# Mutating a nanobody against a Vibrio cadherin-like domain

The target is a cadherin-like domain-containing protein from Vibrio.

Target sequence: NATDVENDNLTVSNVQLTDPNSGSITFNSGTGEWEFTPAPDYNGPVEITYTITDDGTTSGASDPKSVNGNASFNVTEVNDAPTTSEVVLSDIAEDSTAVEITQADLLANASDIENDTLMVSNVQLVDPSSGTLDFDNVTGTWSFTPAPGYNGKVDLTYDITDNGTTNGVSDPQTVSGTATFEVTEVNDAPVTSEVTLSSTEEDGDSLTITATELLSNASDPESDNLTV

Starting nanobody, numbered sequentially rather than by an antibody scheme: QVQLVESGGSLVQPGGSLRLSCAASGRSVGSLDTGWFRQAPGKEREFVAAIRSGTDTTNYADSAKGRFTLSRDNTKNTVYLQMNSLKPDDTAVYYCAATLWYPLEFKPSKFDYWGQGTQVTVSS

In silico complex, binder last:
């Protein structure tokens, strides 16, 4: 009935991070494993300490012995791209003067997990027939002017770039952004041009002129009904 | 190349007021995020106030809220920090800083251009 008493079992206990700012470490009893989760944006060395205890005996009596261990690894710095979602800007009336759109406006929903500094570039209208978009380097803004008589949706696309680093080396990352607003309808005056009617002779019968004839070259930018 | 020149620092009594100026050259101040930082003896440089490019949107450190007002004059290409109700704890060298980028946090490392600083002393 001999047992193998020279084979000590080992247990690991007191698993701790030397620097708790590097993250967290938890034990998963279902797997028997320790899981390390880095702190947000942490990079650099991680050290853990622990105790190893045997189930040894001396002269047949329990005599466990312990030793402290350490282990280390690195969490590498990696730049993550910024994130954003569609920005809804204030509506404007058709035929408005230029409206200014700022970098702050376009970045309203933007974030960067490393809190890197951001820059907006390549700001464009999806539909250039909706108006014009110009950058004003004195005010640092984009100036949008609706096309004459335009109403409807205006969509912008742009790039958001961070100034992040990976392992201390410049590694800028870019995400696409979108912004939207409406140009709301305002009733514009109708337009017309000269209408040529049938000629009549001196002393002839009266000439009948219809509203349809007078309206033949008229239009309304909003397609409103017209009357004479 | 953006250059920033601060002026307006002086000695004042507690409860007094000062206006600091930061004159920019090389670019329009309207196109820059521009801010003020300060450094007291033996302390790290800390954020005071900033104004965003293209807007009048301002951000203040807790120590400045309600007492300091930041404004921008594009025609003079200058940013002003009006400091009211000054306390001895406001004694520091005040630095103007600017960037073409959009900082998500107002730390010295996020600003690219710096002035030389102007001394503000509030007597104790």
């Amino acid at each position: 009935n001999a047992t193998d008493v020279e084979n000590d079992n080992l247990t690991v206990s007191n698993v701790q991070l030397t620097d708790p700012n590097s993250g967290s470490i938890t034990f998963n009893s279902g797997t028997g494993e320790w899981e390390f989760t880095p702190a947000p944006d942490y990079n650099g060395p991680v050290e853990i300490t622990y105790t190893i205890t045997d189930d040894g005996t001396t002269s047949g009596a329990s005599d466990p012995k312990s030793v402290n261990g350490n282990a280390s690894f690195n969490v590498t710095e990696v730049n993550d791209a910024p994130t954003t979602s569609e920005v809804v800007l204030s509506d404007i009336a058709e035929d408005s003067t230029a409206v200014e759109i700022t970098q702050a406006d376009l970045l309203a929903n933007a974030s960067d997990i490393e809190n890197d500094t951001l820059m907006v570039s390549n700001v464009q209208l999806v539909d250039p027939s909706s108006g014009t978009l110009d950058f004003d380097n004195v005010t640092g803004t984009w100036s949008f002017t609706p096309a004459p008589g335009y109403n409807g949706k205006v969509d912008l696309t742009y790039d958001i770039t961070d100034n992040g680093t990976t392992n201390g080396v410049s590694d800028p990352q870019t995400v696409s952004g979108t912004a939207t607003f409406e140009v709301t309808e305002v009733n514009d005056a109708p337009v017309t041009s000269e209408v040529t009617l049938s000629s009549t002779e001196e002393d002839g019968d009266s000439l009948t002129i219809t509203a349809t004839e007078l309206l033949s070259n008229a239009s309304d930018p909003e397609s409103d009904n017209l009357t004479v | 190349q953006v250059q920033l020149v601060e002026s307006g620092g002086s000695l004042v009594q507690p409860g007094g007021s000062l206006r600091l100026s930061c004159a920019a050259s090389g670019r329009s101040v309207g196109s820059l995020d521009t801010g003020w930082f300060r450094q007291a003896p033996g302390k790290e440089r800390e954020f005071v106030a900033a104004i965003r490019s293209g807007t009048d949107t301002t951000n203040y450190a807790d120590s400045a809220k309600g007492r300091f007002t930041l404004s921008r004059d594009n025609t003079k290409n200058t940013v002003y920090l009006q400091m009211n109700s000054l306390k001895p704890d406001d004694t520091a060298v005040y630095y103007c800083a600017a960037t073409l980028w959009y900082p998500l946090e107002f730390k010295p490392s996020k600003f690219d251009y710096w002035g030389q600083g102007t001394q503000v002393t509030v007597s104790s």

Every structure and outcome below is a computational prediction, and none has been measured.

## G54->N

The binder's G54, in CDR2, forms a backbone-to-backbone hydrogen bond with the target's T139. Asparagine here is predicted to weaken binding, so the starting sequence remains the parent. N54 packs on target T102 and T141 and hydrogen-bonds to the T139 backbone. In CDR1, binder S31 gains contact with T139, while S28 loses its hydrogen bond to the backbone of target V138. Fitting the larger residue may shift the loops unfavorably.

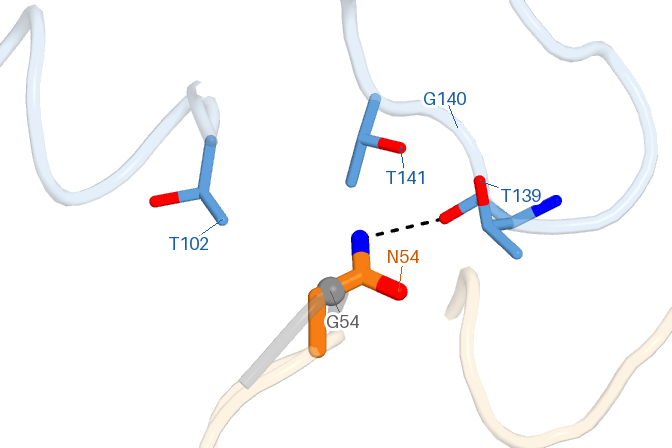
G54->N beside target T102, T139 and T141, with the old side chain gray, the new one orange and target residues blue. The close-ups each come from a single predicted structure, whose polar contacts are dashed; only those that persist from model to model count as bonds in the text.

## T55->K and P103->V

Binder T55 in CDR2 rests on target T102, and binder P103 in CDR3 on target T117. The double mutant is a better predicted binder and becomes the parent sequence. K55 keeps the T102 contact and adds a salt bridge to target D105, whereas V103 only grazes T117. The new charge pair is a plausible cause, but neither mutation is tested alone.

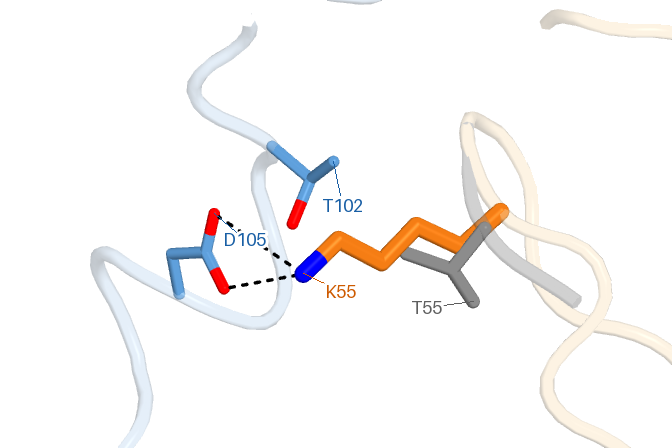
T55->K with target T102 and D105.

## Y102->R

In CDR3, binder Y102 packs against target Q103, A104, L107 and L118, and its backbone hydrogen-bonds to that of L118. With arginine, the design is expected to be a much weaker binder and is discarded. No reliable pose emerges. A flexible, charged side chain is probably a poor substitute for a ring on this largely nonpolar patch.

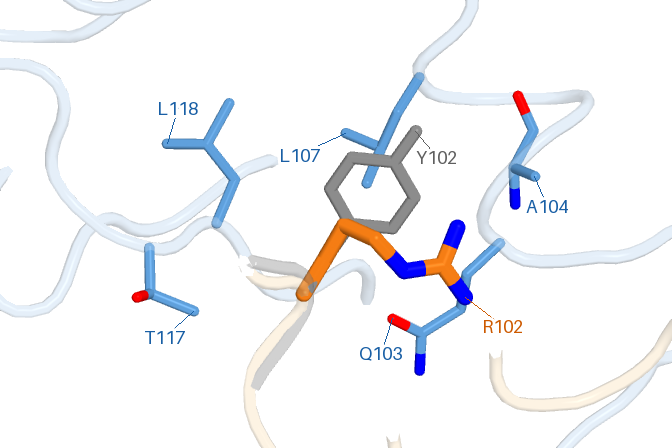
Y102->R with target Q103, A104, L107 and L118.

## Y102->F

This mutation removes only the hydroxyl from the same binder tyrosine, which lies against target Q103, A104, L107 and L118. Predicted binding is essentially unchanged, and the parent keeps Y102. Phenylalanine reproduces the packing and the backbone hydrogen bond, suggesting that the ring matters and the hydroxyl is dispensable.

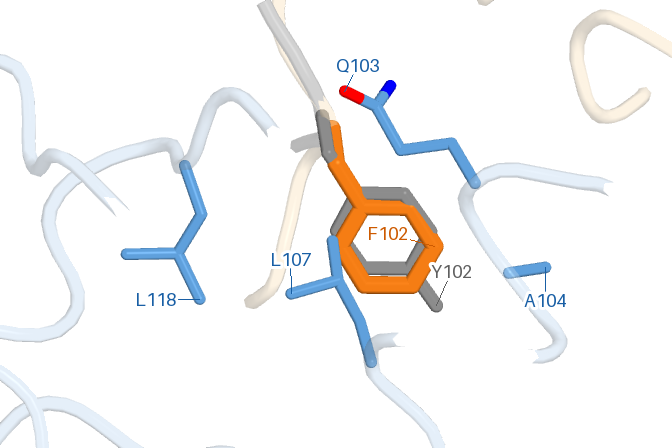
Y102->F with target Q103, A104, L107 and L118.

## G54->Y

In the current parent, binder G54 only brushes target E100, T102, T139 and T141. Tyrosine is predicted to destabilize the complex severely and is not retained. The variant cannot be placed on the target with confidence. Together with the asparagine result, this suggests too little room for a large side chain.

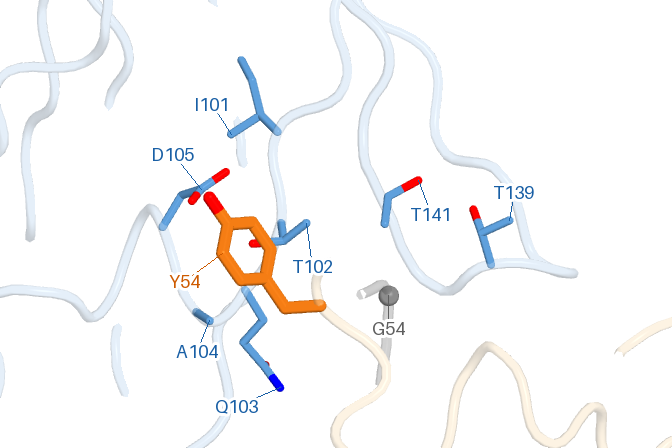
G54->Y laid onto the parent's pose, with target T102, T139 and T141.

## L104->Y

The binder's L104, in CDR3, packs on target D112, N115 and L118. Tyrosine makes a poorer predicted binder, so leucine stays. Y104 retains the L118 contact and hydrogen-bonds to the backbone of target A110, but no longer packs on D112 or N115. Its neighbor Y102 also loses contact with target Q103. The rigid ring appears to fit this site less well than leucine does.

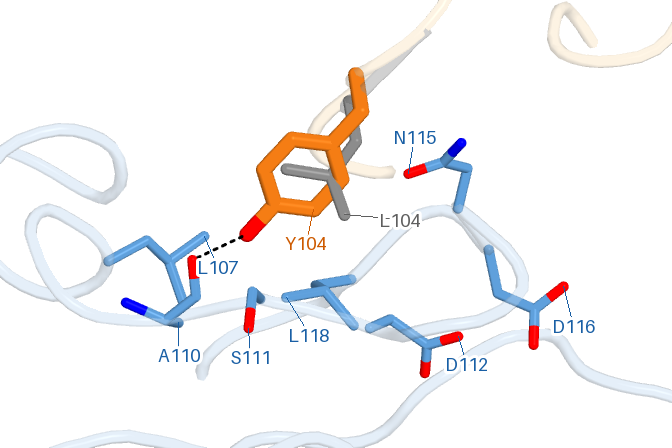
L104->Y with target A110, D112, N115 and L118.

## S31->N

Binder S31 in CDR1 lies at the edge of the target loop around N137, V138 and T139, making little contact. Asparagine leaves the predicted stability of the complex about the same and is not carried forward. N31 packs on N137 and hydrogen-bonds to its backbone, while binder S28 loses its bond to the V138 backbone. The gain and loss may cancel.

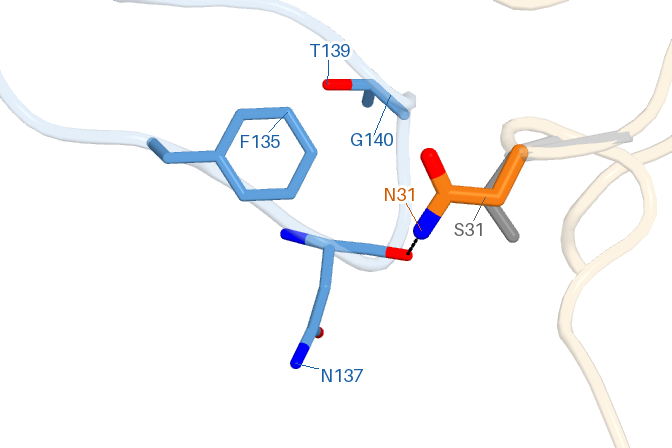
S31->N with target N137 and T139.

## G30->R

Also in CDR1, binder G30 makes only glancing contact with target V138 and T139. Arginine is predicted to strengthen binding, and this design becomes the parent sequence. R30 forms a salt bridge with target E100 and packs on T139. Its long side chain reaches a carboxylate that glycine cannot, which probably outweighs the loss of binder S28's hydrogen bond to V138.

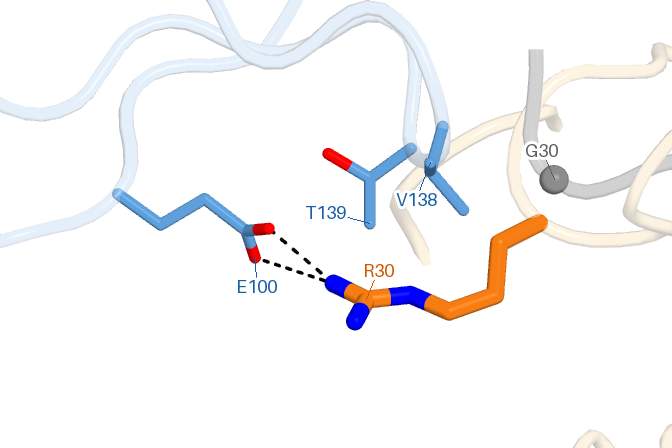
G30->R with target E100, V138 and T139.

## G54->T and K55->D

Binder G54 sits loosely near target E100, T102 and T141, while K55 packs on T102 and pairs with target D105. Together, the mutations are predicted to destabilize the complex, and both are dropped. T54 packs on T102 and T141, but D55 loses the lysine's contacts and only skims target A104. In CDR3, binder K110 gains a salt bridge to target D116. Placing an acid near D105 is a likely cost, although crowding by threonine could also contribute.

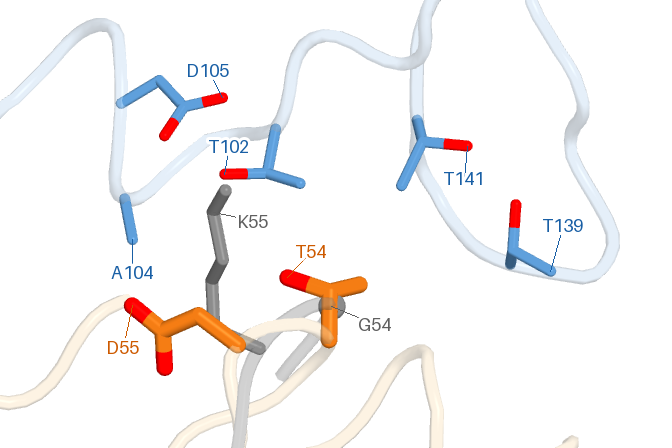
G54->T and K55->D with target T102, A104, D105 and T141.

## E105->I

The binder's E105, in CDR3, packs on and hydrogen-bonds to target N115. The isoleucine design is expected to bind about as well as the parent, which is kept. I105 preserves the packing without the hydrogen bond, so that bond seems to add little.

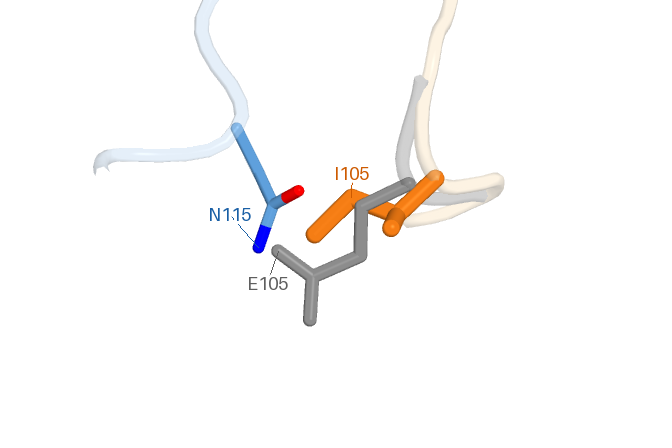
E105->I with target N115.

## L100->E

Binder L100 in CDR3 is only marginally in contact with target Q103 and M119. Glutamate has no appreciable effect on predicted binding and is not adopted. It remains just as distant from both residues, which probably explains why such different chemistry is tolerated.

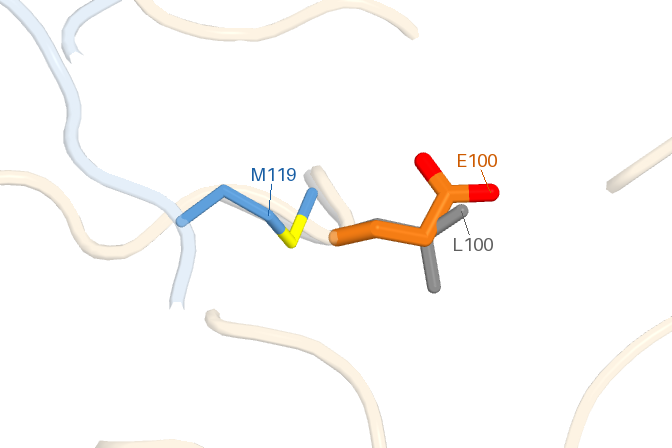
L100->E with target M119.

## S28->N

In CDR1, binder S28 rests against target V138. Asparagine gives neither a better nor a poorer predicted binder, and serine is retained. N28 makes the same contact, and its amide apparently finds no useful partner.

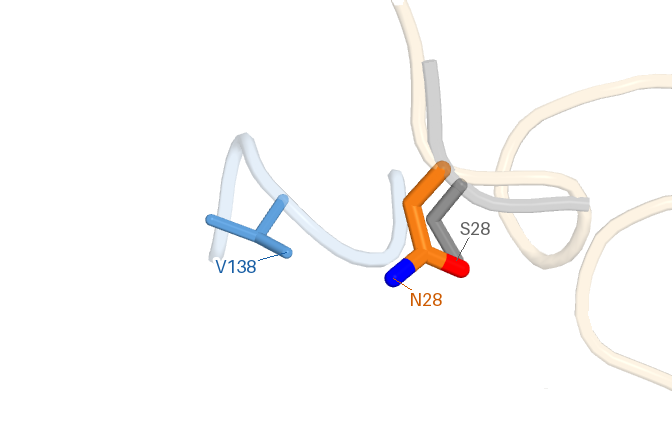
S28->N with target V138.

## G54->A

This mutation adds a methyl group to binder G54, which lies just within reach of target E100, T102 and T141. Alanine is predicted to stabilize the complex, making this the new parent sequence. A54 packs on T102, although binder R30 no longer packs on target T139. A methyl group may fill a small gap without the crowding suspected for asparagine and tyrosine, and it may also make the loop less flexible.

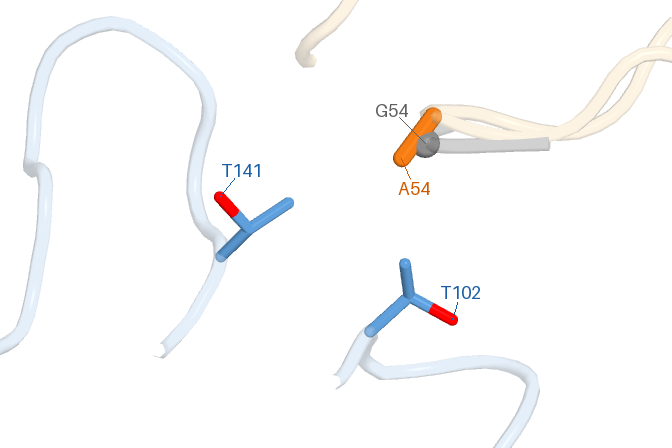
G54->A with target T102 and T141.

## L104->R

Binder L104 now packs on target S111, D112, N115 and L118. Arginine is predicted to weaken binding greatly, and the parent is unchanged. R104 hydrogen-bonds to the backbone of target A110 and keeps the leucine's other contacts, except that with D112. Binder E105 gains a hydrogen bond to N115, while binder K110 loses its bond to the N115 backbone. These exchanges do not fully explain so large an effect. Arginine forms no salt bridge here and, like tyrosine, may be too large for a site that suits leucine.

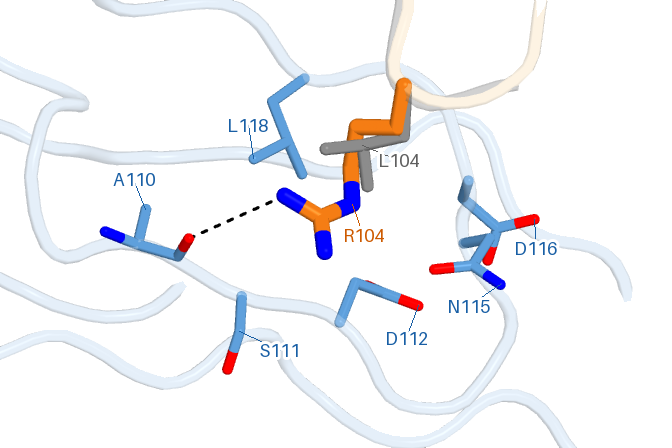
L104->R with the parent laid onto the new pose, showing target A110, S111, D112, N115 and L118.

## S28->D

Binder S28, still against target V138, is replaced with an acidic residue. The complex is predicted to be about as stable as before, so the mutation is not kept. D28 also packs on V138. Nearby, binder R30 regains contact with target T139, and binder R27 loses a hydrogen bond to the backbone of target N137. Position 28 seems indifferent among these small polar residues.

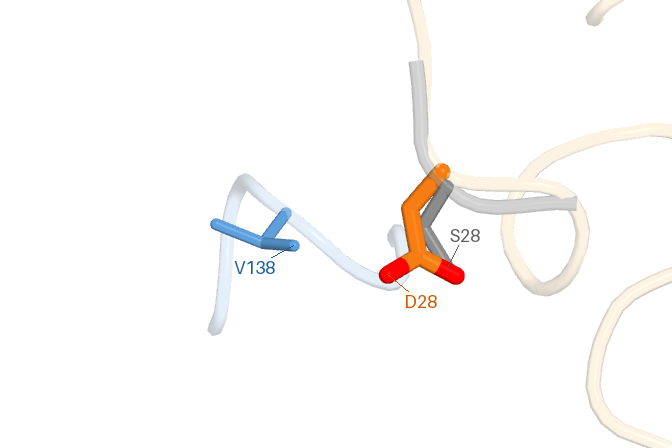
S28->D with target V138.

## The resulting sequence

The best design carries G30->R, G54->A, T55->K and P103->V. It is expected to be a much stronger binder than the starting nanobody, and its interface is predicted with confidence.

Final sequence: QVQLVESGGSLVQPGGSLRLSCAASGRSVRSLDTGWFRQAPGKEREFVAAIRSAKDTTNYADSAKGRFTLSRDNTKNTVYLQMNSLKPDDTAVYYCAATLWYVLEFKPSKFDYWGQGTQVTVSS

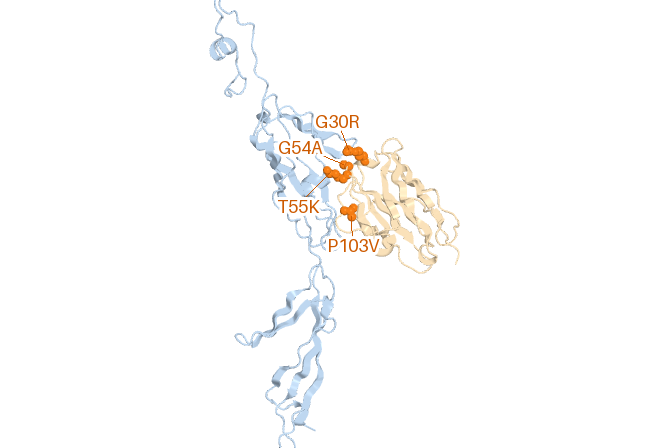
The final complex, with the target pale blue, the binder pale orange and side chains that differ from the start as orange spheres.

## What the predictions favor

The predictions favor a CDR3 that packs closely around target L118. Binder position 102 calls for an aromatic ring, tyrosine or phenylalanine, and position 104 favors leucine over the larger residues tried. Binder W101 spans target T117, L118, M119, D162 and N163 and appears central, although it is never mutated.

In the other loops, the favored design pairs basic residues with target acids: binder R30 with E100, and binder K55 with D105. The evidence for R30 is more direct, since position 55 changes only in double mutants. Binder position 54 favors alanine against target T102. Positions 28, 31, 100 and 105 of the binder tolerate the substitutions tried without predicted benefit.

The changes to avoid are asparagine or tyrosine at 54, tyrosine at 104, arginine at 102 or 104, and probably an acid at 55. Although the target is acidic, added positive charge is favored only where it reaches a carboxylate without displacing a well-packed side chain.